# Designing an antibody Fv against a bacterial plasmid stabilization protein

Target, a bacterial plasmid stabilization protein: MYRIVLSERFQKELKKKIKQDPKLWQKVTKTLKLLSKDINHPSLRLHKLSGRNNWSVSVSKSYRIMINLDNGIIFCVKSGTHEEVY

Starting Fv, with heavy (HC) and light (LC) chains each numbered sequentially (residues without a chain label are the target's): VH: QVQLVQSGAEVKKPGASVKVSCKASGYTFTDYSIHWVRQAPGQGLEWMGYINSNSGNTKYAQNFQDRVTMTRDTSISTAYMELSRLRSDDTAVYYCARAESILSPVKYFDYWGQGTTVTVSS VL: DIVMSQSPSSLSASVGDRVTITCKSSQSLSRSGSEVENLAWYQQKPGKSPKLLIYWVDVRASGVPDRFSGSGSGTDFTLTISSLQPEDFATYYCQQSTYGYTFGQGTKLEIK

Predicted structure:
Amino acid sequence: MYRIVLSERFQKELKKKIKQDPKLWQKVTKTLKLLSKDINHPSLRLHKLSGRNNWSVSVSKSYRIMINLDNGIIFCVKSGTHEEVY
Amino acid sequence: QVQLVQSGAEVKKPGASVKVSCKASGYTFTDYSIHWVRQAPGQGLEWMGYINSNSGNTKYAQNFQDRVTMTRDTSISTAYMELSRLRSDDTAVYYCARAESILSPVKYFDYWGQGTTVTVSS
Amino acid sequence: DIVMSQSPSSLSASVGDRVTITCKSSQSLSRSGSEVENLAWYQQKPGKSPKLLIYWVDVRASGVPDRFSGSGSGTDFTLTISSLQPEDFATYYCQQSTYGYTFGQGTKLEIK
């Protein structure tokens, strides 16, 4: 449905966090696959952020991904705790 | 539990074709690509190509382009690799393996089938 | 066409030894210098299918013992086994997936 593009910055940040918490990788991939198929799914807890088409989506209770939506493409920009994303 | 279970060993004559199956379970089949990798006796791993399980799109290694066909049946979560015009140097173990297909840059094979031995002899 | 060259092609070592296997690509696996590098390591025991050990240069796959570690960047990559165990007898392959899909030729590790 939507094509997902991971920014180079996001990839490096994610790699650091996965090395500290290997279980995070499975949670992130599950969330991004759901996001690609059903962007309105309630479990994503999609939340509008400042700026054009910036959103956050929930990976877990303590971890979110900042995304940008542009013309059928979902760009993953950064990730982290609530404080790090907002 | 993620599993890839392949069809049994095959003995073929030169000029024949072989079709190997790879049945997936324990995950959403259409979220991944299925890659095929072969290994001749005493040799290393050789990538043959992939099929995207969702779209059915394929990409083949250049040296197999004219002889290989990869297909899938999403209703039974099964991928297939058919190699035609077999010759003796096609004797190998043929593996299927899955790779993430939605997220770039996730491009490694986290689960592999058990392998299918194909012997081509006159 | 990218070539992945492993060194050594084979080696013998004793239980408890530190073992280093290298993998060199013919091109940098970081196009812009800022990409995560798609370099993986696989272990294959005789008669078995390959098993993923490490992806993204140095991230251990689930269930892989911490004696296995990866390192490197650009064109030069290393798999290290810090204290060799009897079950580590295997052939090891590196694999790049930045420019298609290419395996190294393998390194056969024999335990004395």

All structures and outcomes here are a structural model's predictions, plausible but untested by experiment.

## The light-chain loops and nearby positions

Problem: How does a design with LC G33→P in CDR-L1 and LC Y55→G in the framework fare?

Solution: It is a far poorer predicted binder. LC G33 has no stable contact, LC Y55 only grazes I18 and W25, and the variant cannot be placed reliably. Both changes alter backbone flexibility, so either may disturb the loops.

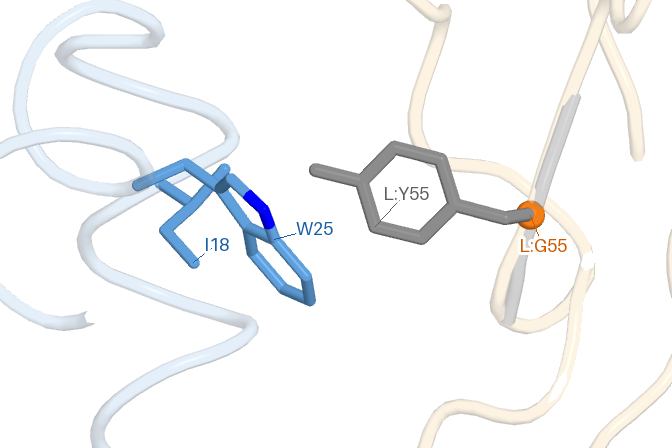
LC Y55→G near I18 and W25, with the old side chain gray, the new residue orange and target residues blue. In every panel, a dashed line is a polar contact in that particular model; a bond that most other predictions lack is treated as absent in the text.

Problem: What does LC S34→I do in CDR-L1?

Solution: It is predicted to destabilize the complex greatly. The serine hydrogen-bonds to E8 and has a backbone hydrogen bond with K12. The variant's pose is uncertain, but a β-branched, nonpolar residue may fit this polar spot badly.

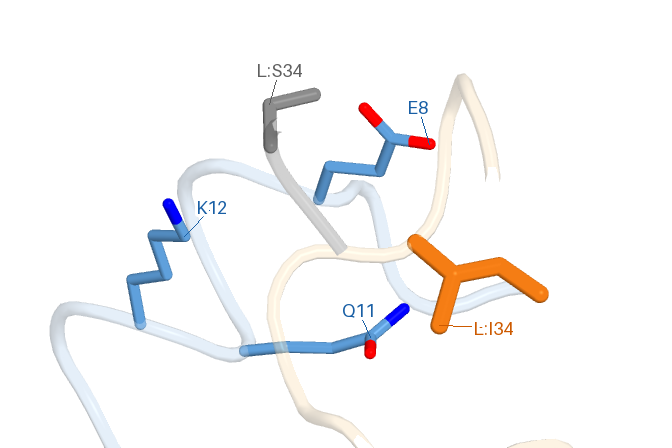
LC S34→I, overlaid on the earlier pose, with E8, Q11 and K12.

Problem: What happens with LC S34→Y and LC E35→L together?

Solution: The pair is expected to reduce affinity sharply. Leucine removes the like-charge pairing of LC E35 with E8, while tyrosine replaces a hydrogen-bonding serine. No dependable pose emerges to explain the loss.

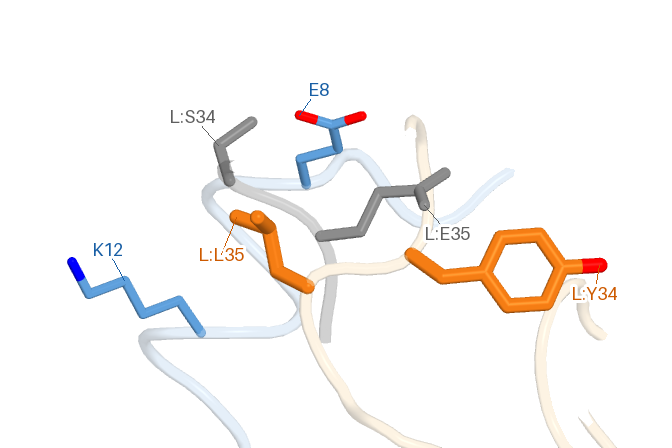
LC E35→L and LC S34→Y beside E8 and K12.

Problem: How does LC S34→Y fare alongside LC Y99→S in CDR-L3?

Solution: This design is much less likely to bind, by the model, and its placement is unclear. LC Y99 has no lasting target contact. It might support neighbouring loops, but the two changes cannot be separated.

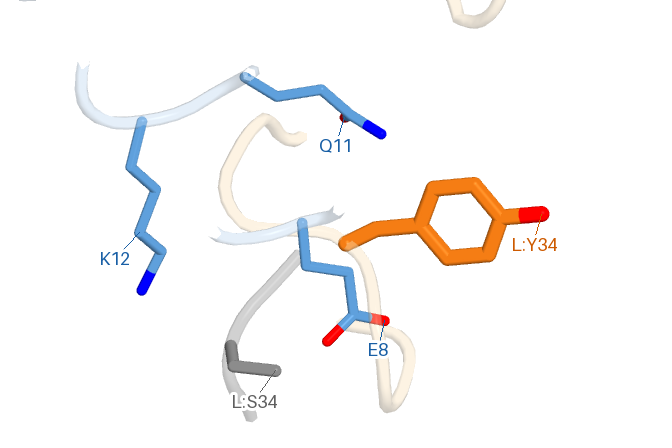
LC S34→Y, overlaid on the earlier pose, with E8, Q11 and K12.

Problem: What follows from HC I102→L in CDR-H3 with LC V36→Y in CDR-L1?

Solution: The combination is predicted to be strongly deleterious. In the current lead, HC I102 rests against I4, and LC V36 against Q11 and K12. The variant has no trustworthy pose, and either change could be responsible.

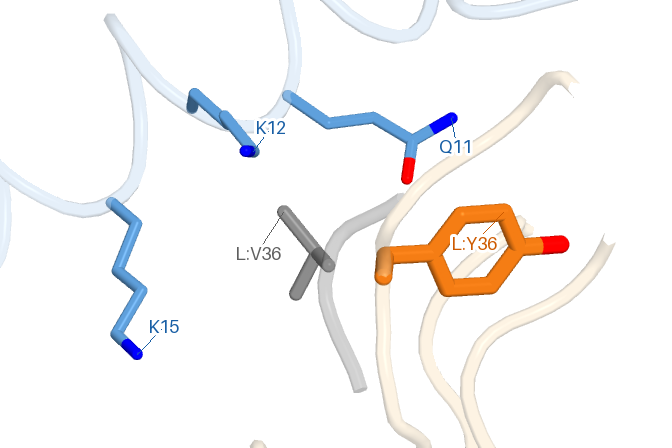
LC V36→Y, overlaid on the earlier pose, with Q11, K12 and K15.

Problem: What is the effect of LC S32→K in CDR-L1?

Solution: It is expected to reduce affinity. Serine hydrogen-bonds to E8, whereas lysine only brushes it despite their opposite charges. Nearby residues gain hydrogen bonds to E8 and Q11, but LC V36 loses K12. Lysine may be too long to pair well here.

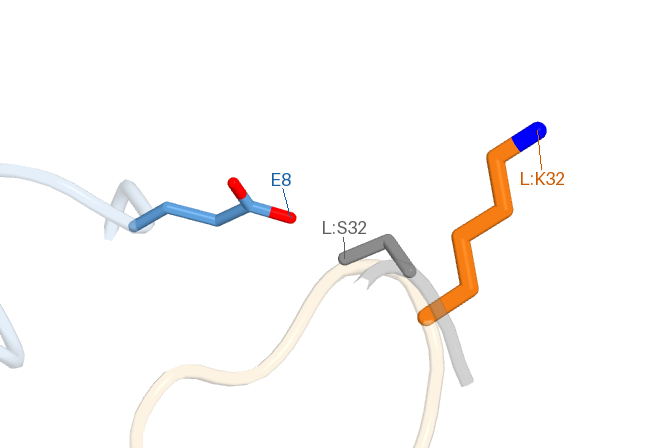
LC S32→K beside E8.

Problem: How does a design with LC S34→Y and LC E35→Y compare?

Solution: It is a better predicted binder and becomes the current lead. LC Y35 packs against E8, Q11 and K12 and makes a backbone hydrogen bond with Q11, while LC Y34 hardly reaches the target. LC G33 gains backbone hydrogen bonds with E8 and Q11, although LC V36 and LC W56 lose some packing. Trading repulsion from E8 for aromatic packing plausibly helps, but neither change is tested alone.

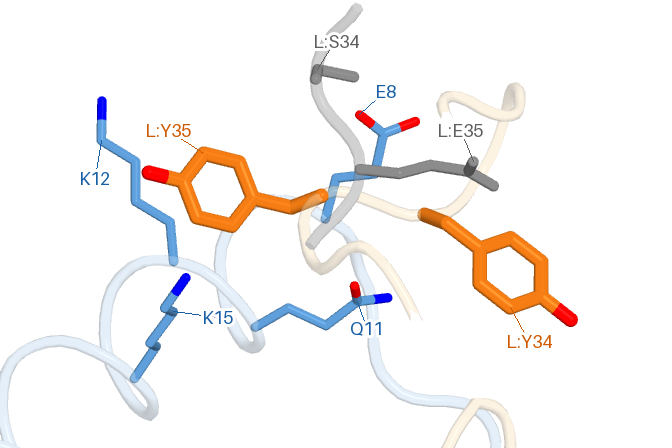
LC E35→Y and LC S34→Y with E8, Q11, K12 and K15.

Problem: What do HC D31→E in CDR-H1 and LC G33→E do together?

Solution: They are predicted to destabilize the complex. HC E31 preserves the K33 packing and K37 salt bridge, but LC E33 lacks glycine's backbone bonds with E8 and Q11. That loss may outweigh new contacts elsewhere with M1, I4 and I18.

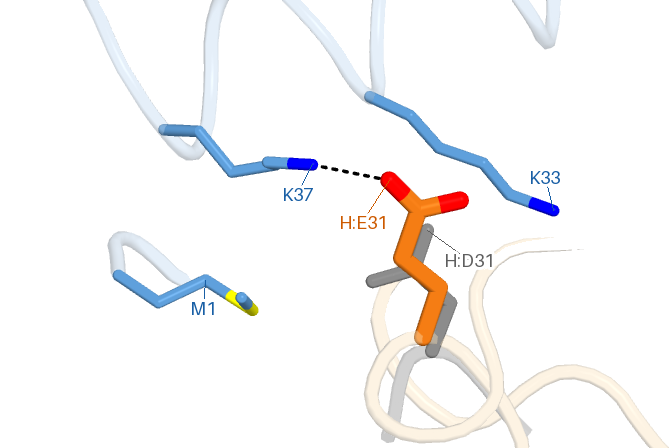
HC D31→E with M1, K33 and K37.

Problem: What comes of LC V36→P?

Solution: By the model, binding becomes far less likely, with no settled pose. Valine packs against Q11 and shares a backbone hydrogen bond with it. Proline constrains the backbone and has no amide hydrogen, which may upset that arrangement.

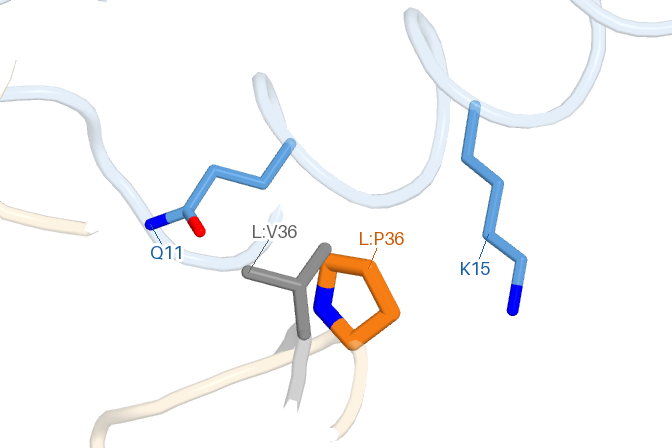
LC V36→P near Q11 and K15.

## CDR-H3 and its light-chain neighbours

Problem: How does HC P105→F in CDR-H3 fare?

Solution: It is expected to enhance affinity and is carried forward. Proline touches L6 and Q11, phenylalanine only L6. HC I102 gains M1 and K33, HC L103 trades I4 for K33, and LC G33 loses its bond with Q11. The ring may fill the space by L6 better and reseat the loop.

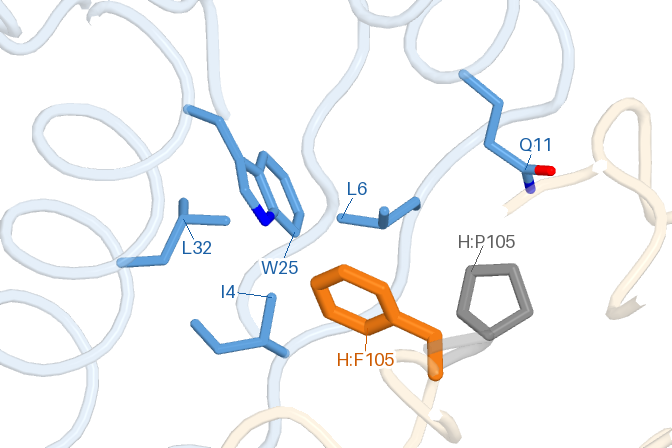
HC P105→F among I4, L6, Q11, W25 and L32.

Problem: What results from LC Y34→S with LC V57→A in CDR-L2?

Solution: The pair is predicted to be roughly neutral, so the current lead stands. Serine hydrogen-bonds with E8 and Q11, which tyrosine merely skims, while HC I102 loses M1. Neither residue at LC 57 steadily contacts the target. Tyrosine at LC 34 therefore seems dispensable, pointing to LC Y35 as the source of the earlier gain.

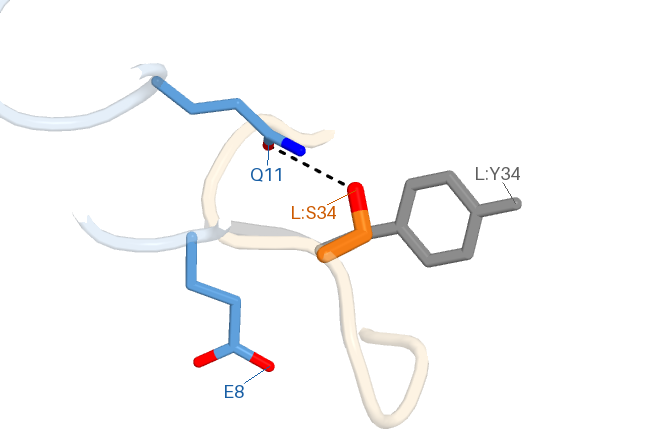
LC Y34→S beside E8 and Q11.

Problem: What happens with HC L103→S in CDR-H3 and LC W56→M in CDR-L2?

Solution: The result is a much poorer predicted binder. Leucine lies against T29, L32 and K33, whereas serine only grazes L6. Methionine keeps the backbone bond with K15 but packs against K15 and I18 instead of L14 and W25, and LC Y55 loses a hydrogen bond to W25. Lost hydrophobic packing at either site is a likely cause.

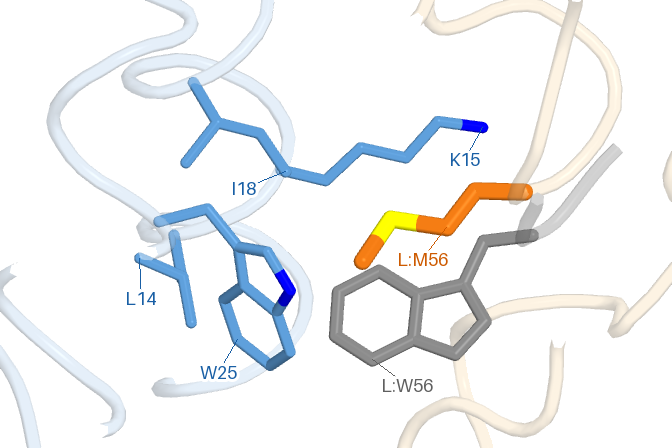
LC W56→M with L14, K15, I18 and W25.

Problem: What does HC F105→M do?

Solution: It is predicted to be deleterious. Methionine keeps L6 and adds Q11, but HC I102 loses M1, and HC L103 gives up T29 and K33 for I4. These contacts resemble those seen with proline, suggesting that the aromatic ring positions the loop better than either alternative.

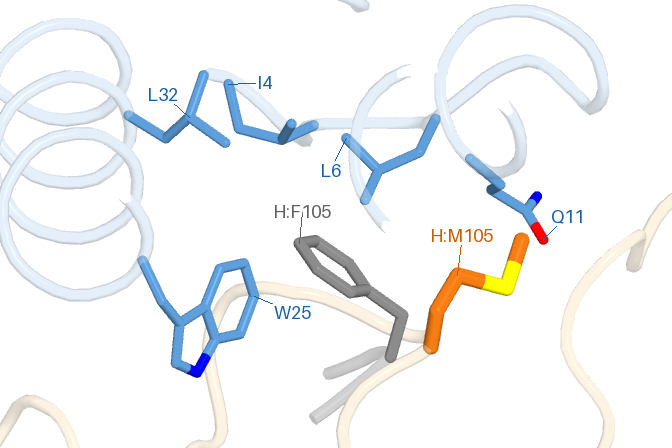
HC F105→M among I4, L6, Q11, W25 and L32.

Problem: How does a design with HC S104→D in CDR-H3 and LC V36→F compare?

Solution: These changes are predicted to stabilize the complex, and both join the current lead. Aspartate forms a salt bridge with R3, where serine has no regular partner. Phenylalanine retains valine's Q11 contacts and also reaches L6. LC Y35 gains K15, while some contacts with E8, W25 and K33 lapse. Charge pairing, added packing or both may account for the gain.

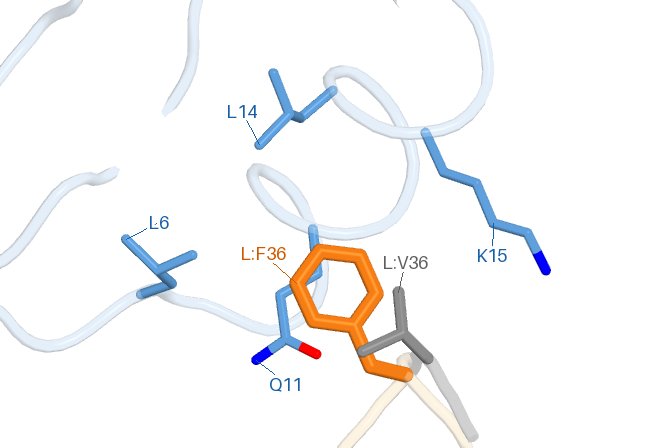
LC V36→F with L6, Q11, L14 and K15.

Problem: What is the effect of HC I102→R?

Solution: It is expected to reduce affinity severely. Isoleucine contacts M1 and K33. Arginine keeps M1 but lies against the positively charged K37, and both the R3 salt bridge and the LC F36 contact with L6 disappear. Repulsion probably shifts the loop.

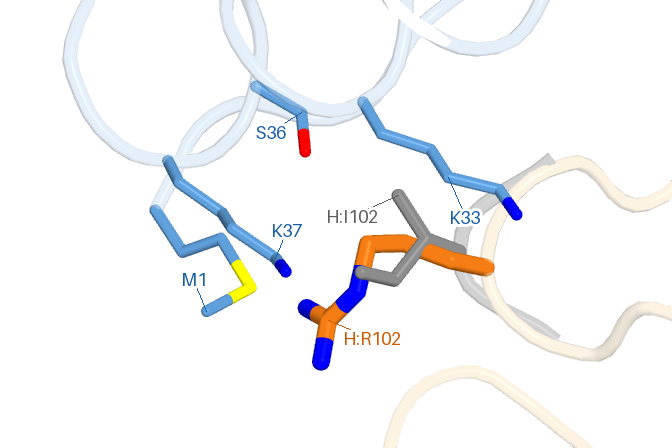
HC I102→R with M1, K33, S36 and K37.

Problem: What follows from HC L103→I with LC Y35→R?

Solution: The model makes this design far less likely to bind. Isoleucine holds T29 and L32 but loses I4 and K33, while arginine holds Q11 but loses K12 and K15. The R3 salt bridge also goes, as do the L6 packing and Q11 backbone bond of LC F36. Altered branching, a positive charge near two lysines, or both may be responsible.

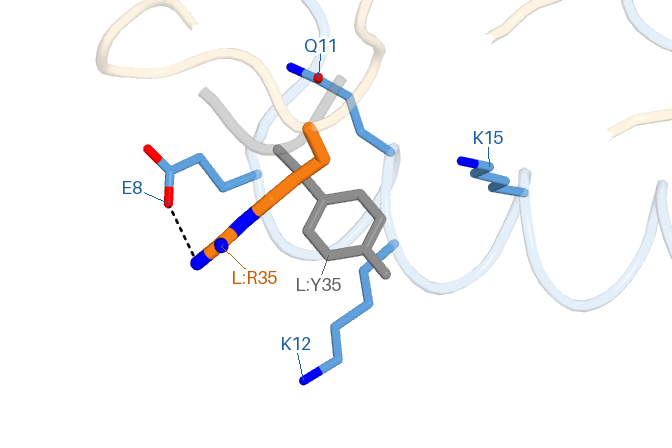
LC Y35→R with E8, Q11, K12 and K15.

## The whole interface

The best design carries HC S104→D, HC P105→F, LC S34→Y, LC E35→Y and LC V36→F. It is a far better predicted binder than the start, and its interface is modelled with confidence.

Final sequence: VH: QVQLVQSGAEVKKPGASVKVSCKASGYTFTDYSIHWVRQAPGQGLEWMGYINSNSGNTKYAQNFQDRVTMTRDTSISTAYMELSRLRSDDTAVYYCARAESILDFVKYFDYWGQGTTVTVSS VL: DIVMSQSPSSLSASVGDRVTITCKSSQSLSRSGYYFENLAWYQQKPGKSPKLLIYWVDVRASGVPDRFSGSGSGTDFTLTISSLQPEDFATYYCQQSTYGYTFGQGTKLEIK

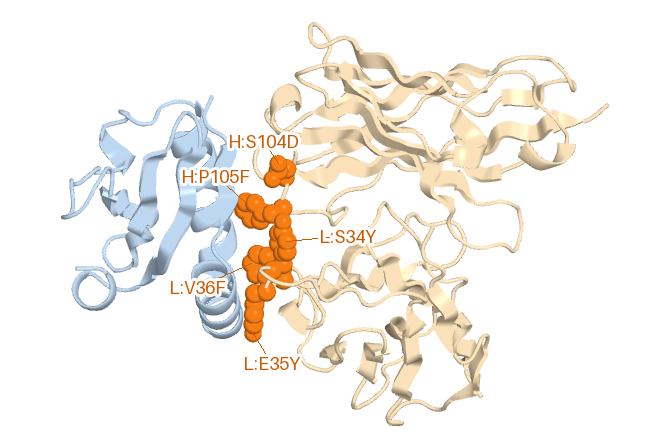
The final complex, with the target pale blue, the binder pale orange and side chains that differ from the start as orange spheres.

The predictions favor a hydrophobic CDR-H3, with HC I102 against M1 and K33, HC L103 against I4, T29, L32 and K33, an aromatic ring at HC 105 against L6, and HC V106 against W25. They also favor light-chain aromatics: LC Y35 along Q11, K12 and K15, LC F36 against L6 and Q11, and LC W56 against W25.

Around this packing, acidic side chains meet the target's basic ones. HC D31 pairs with K37, HC E100 with K33, HC D104 with R3, and LC D58 with K15 and K19. Several of these preferences rest only on modelled contacts or paired changes.

The predictions disfavor arginine at HC 102, methionine at HC 105, lysine at LC 32, isoleucine at LC 34 and proline at LC 36. Less certainly, they argue against either charge at LC 35 and against replacing HC L103 or LC G33.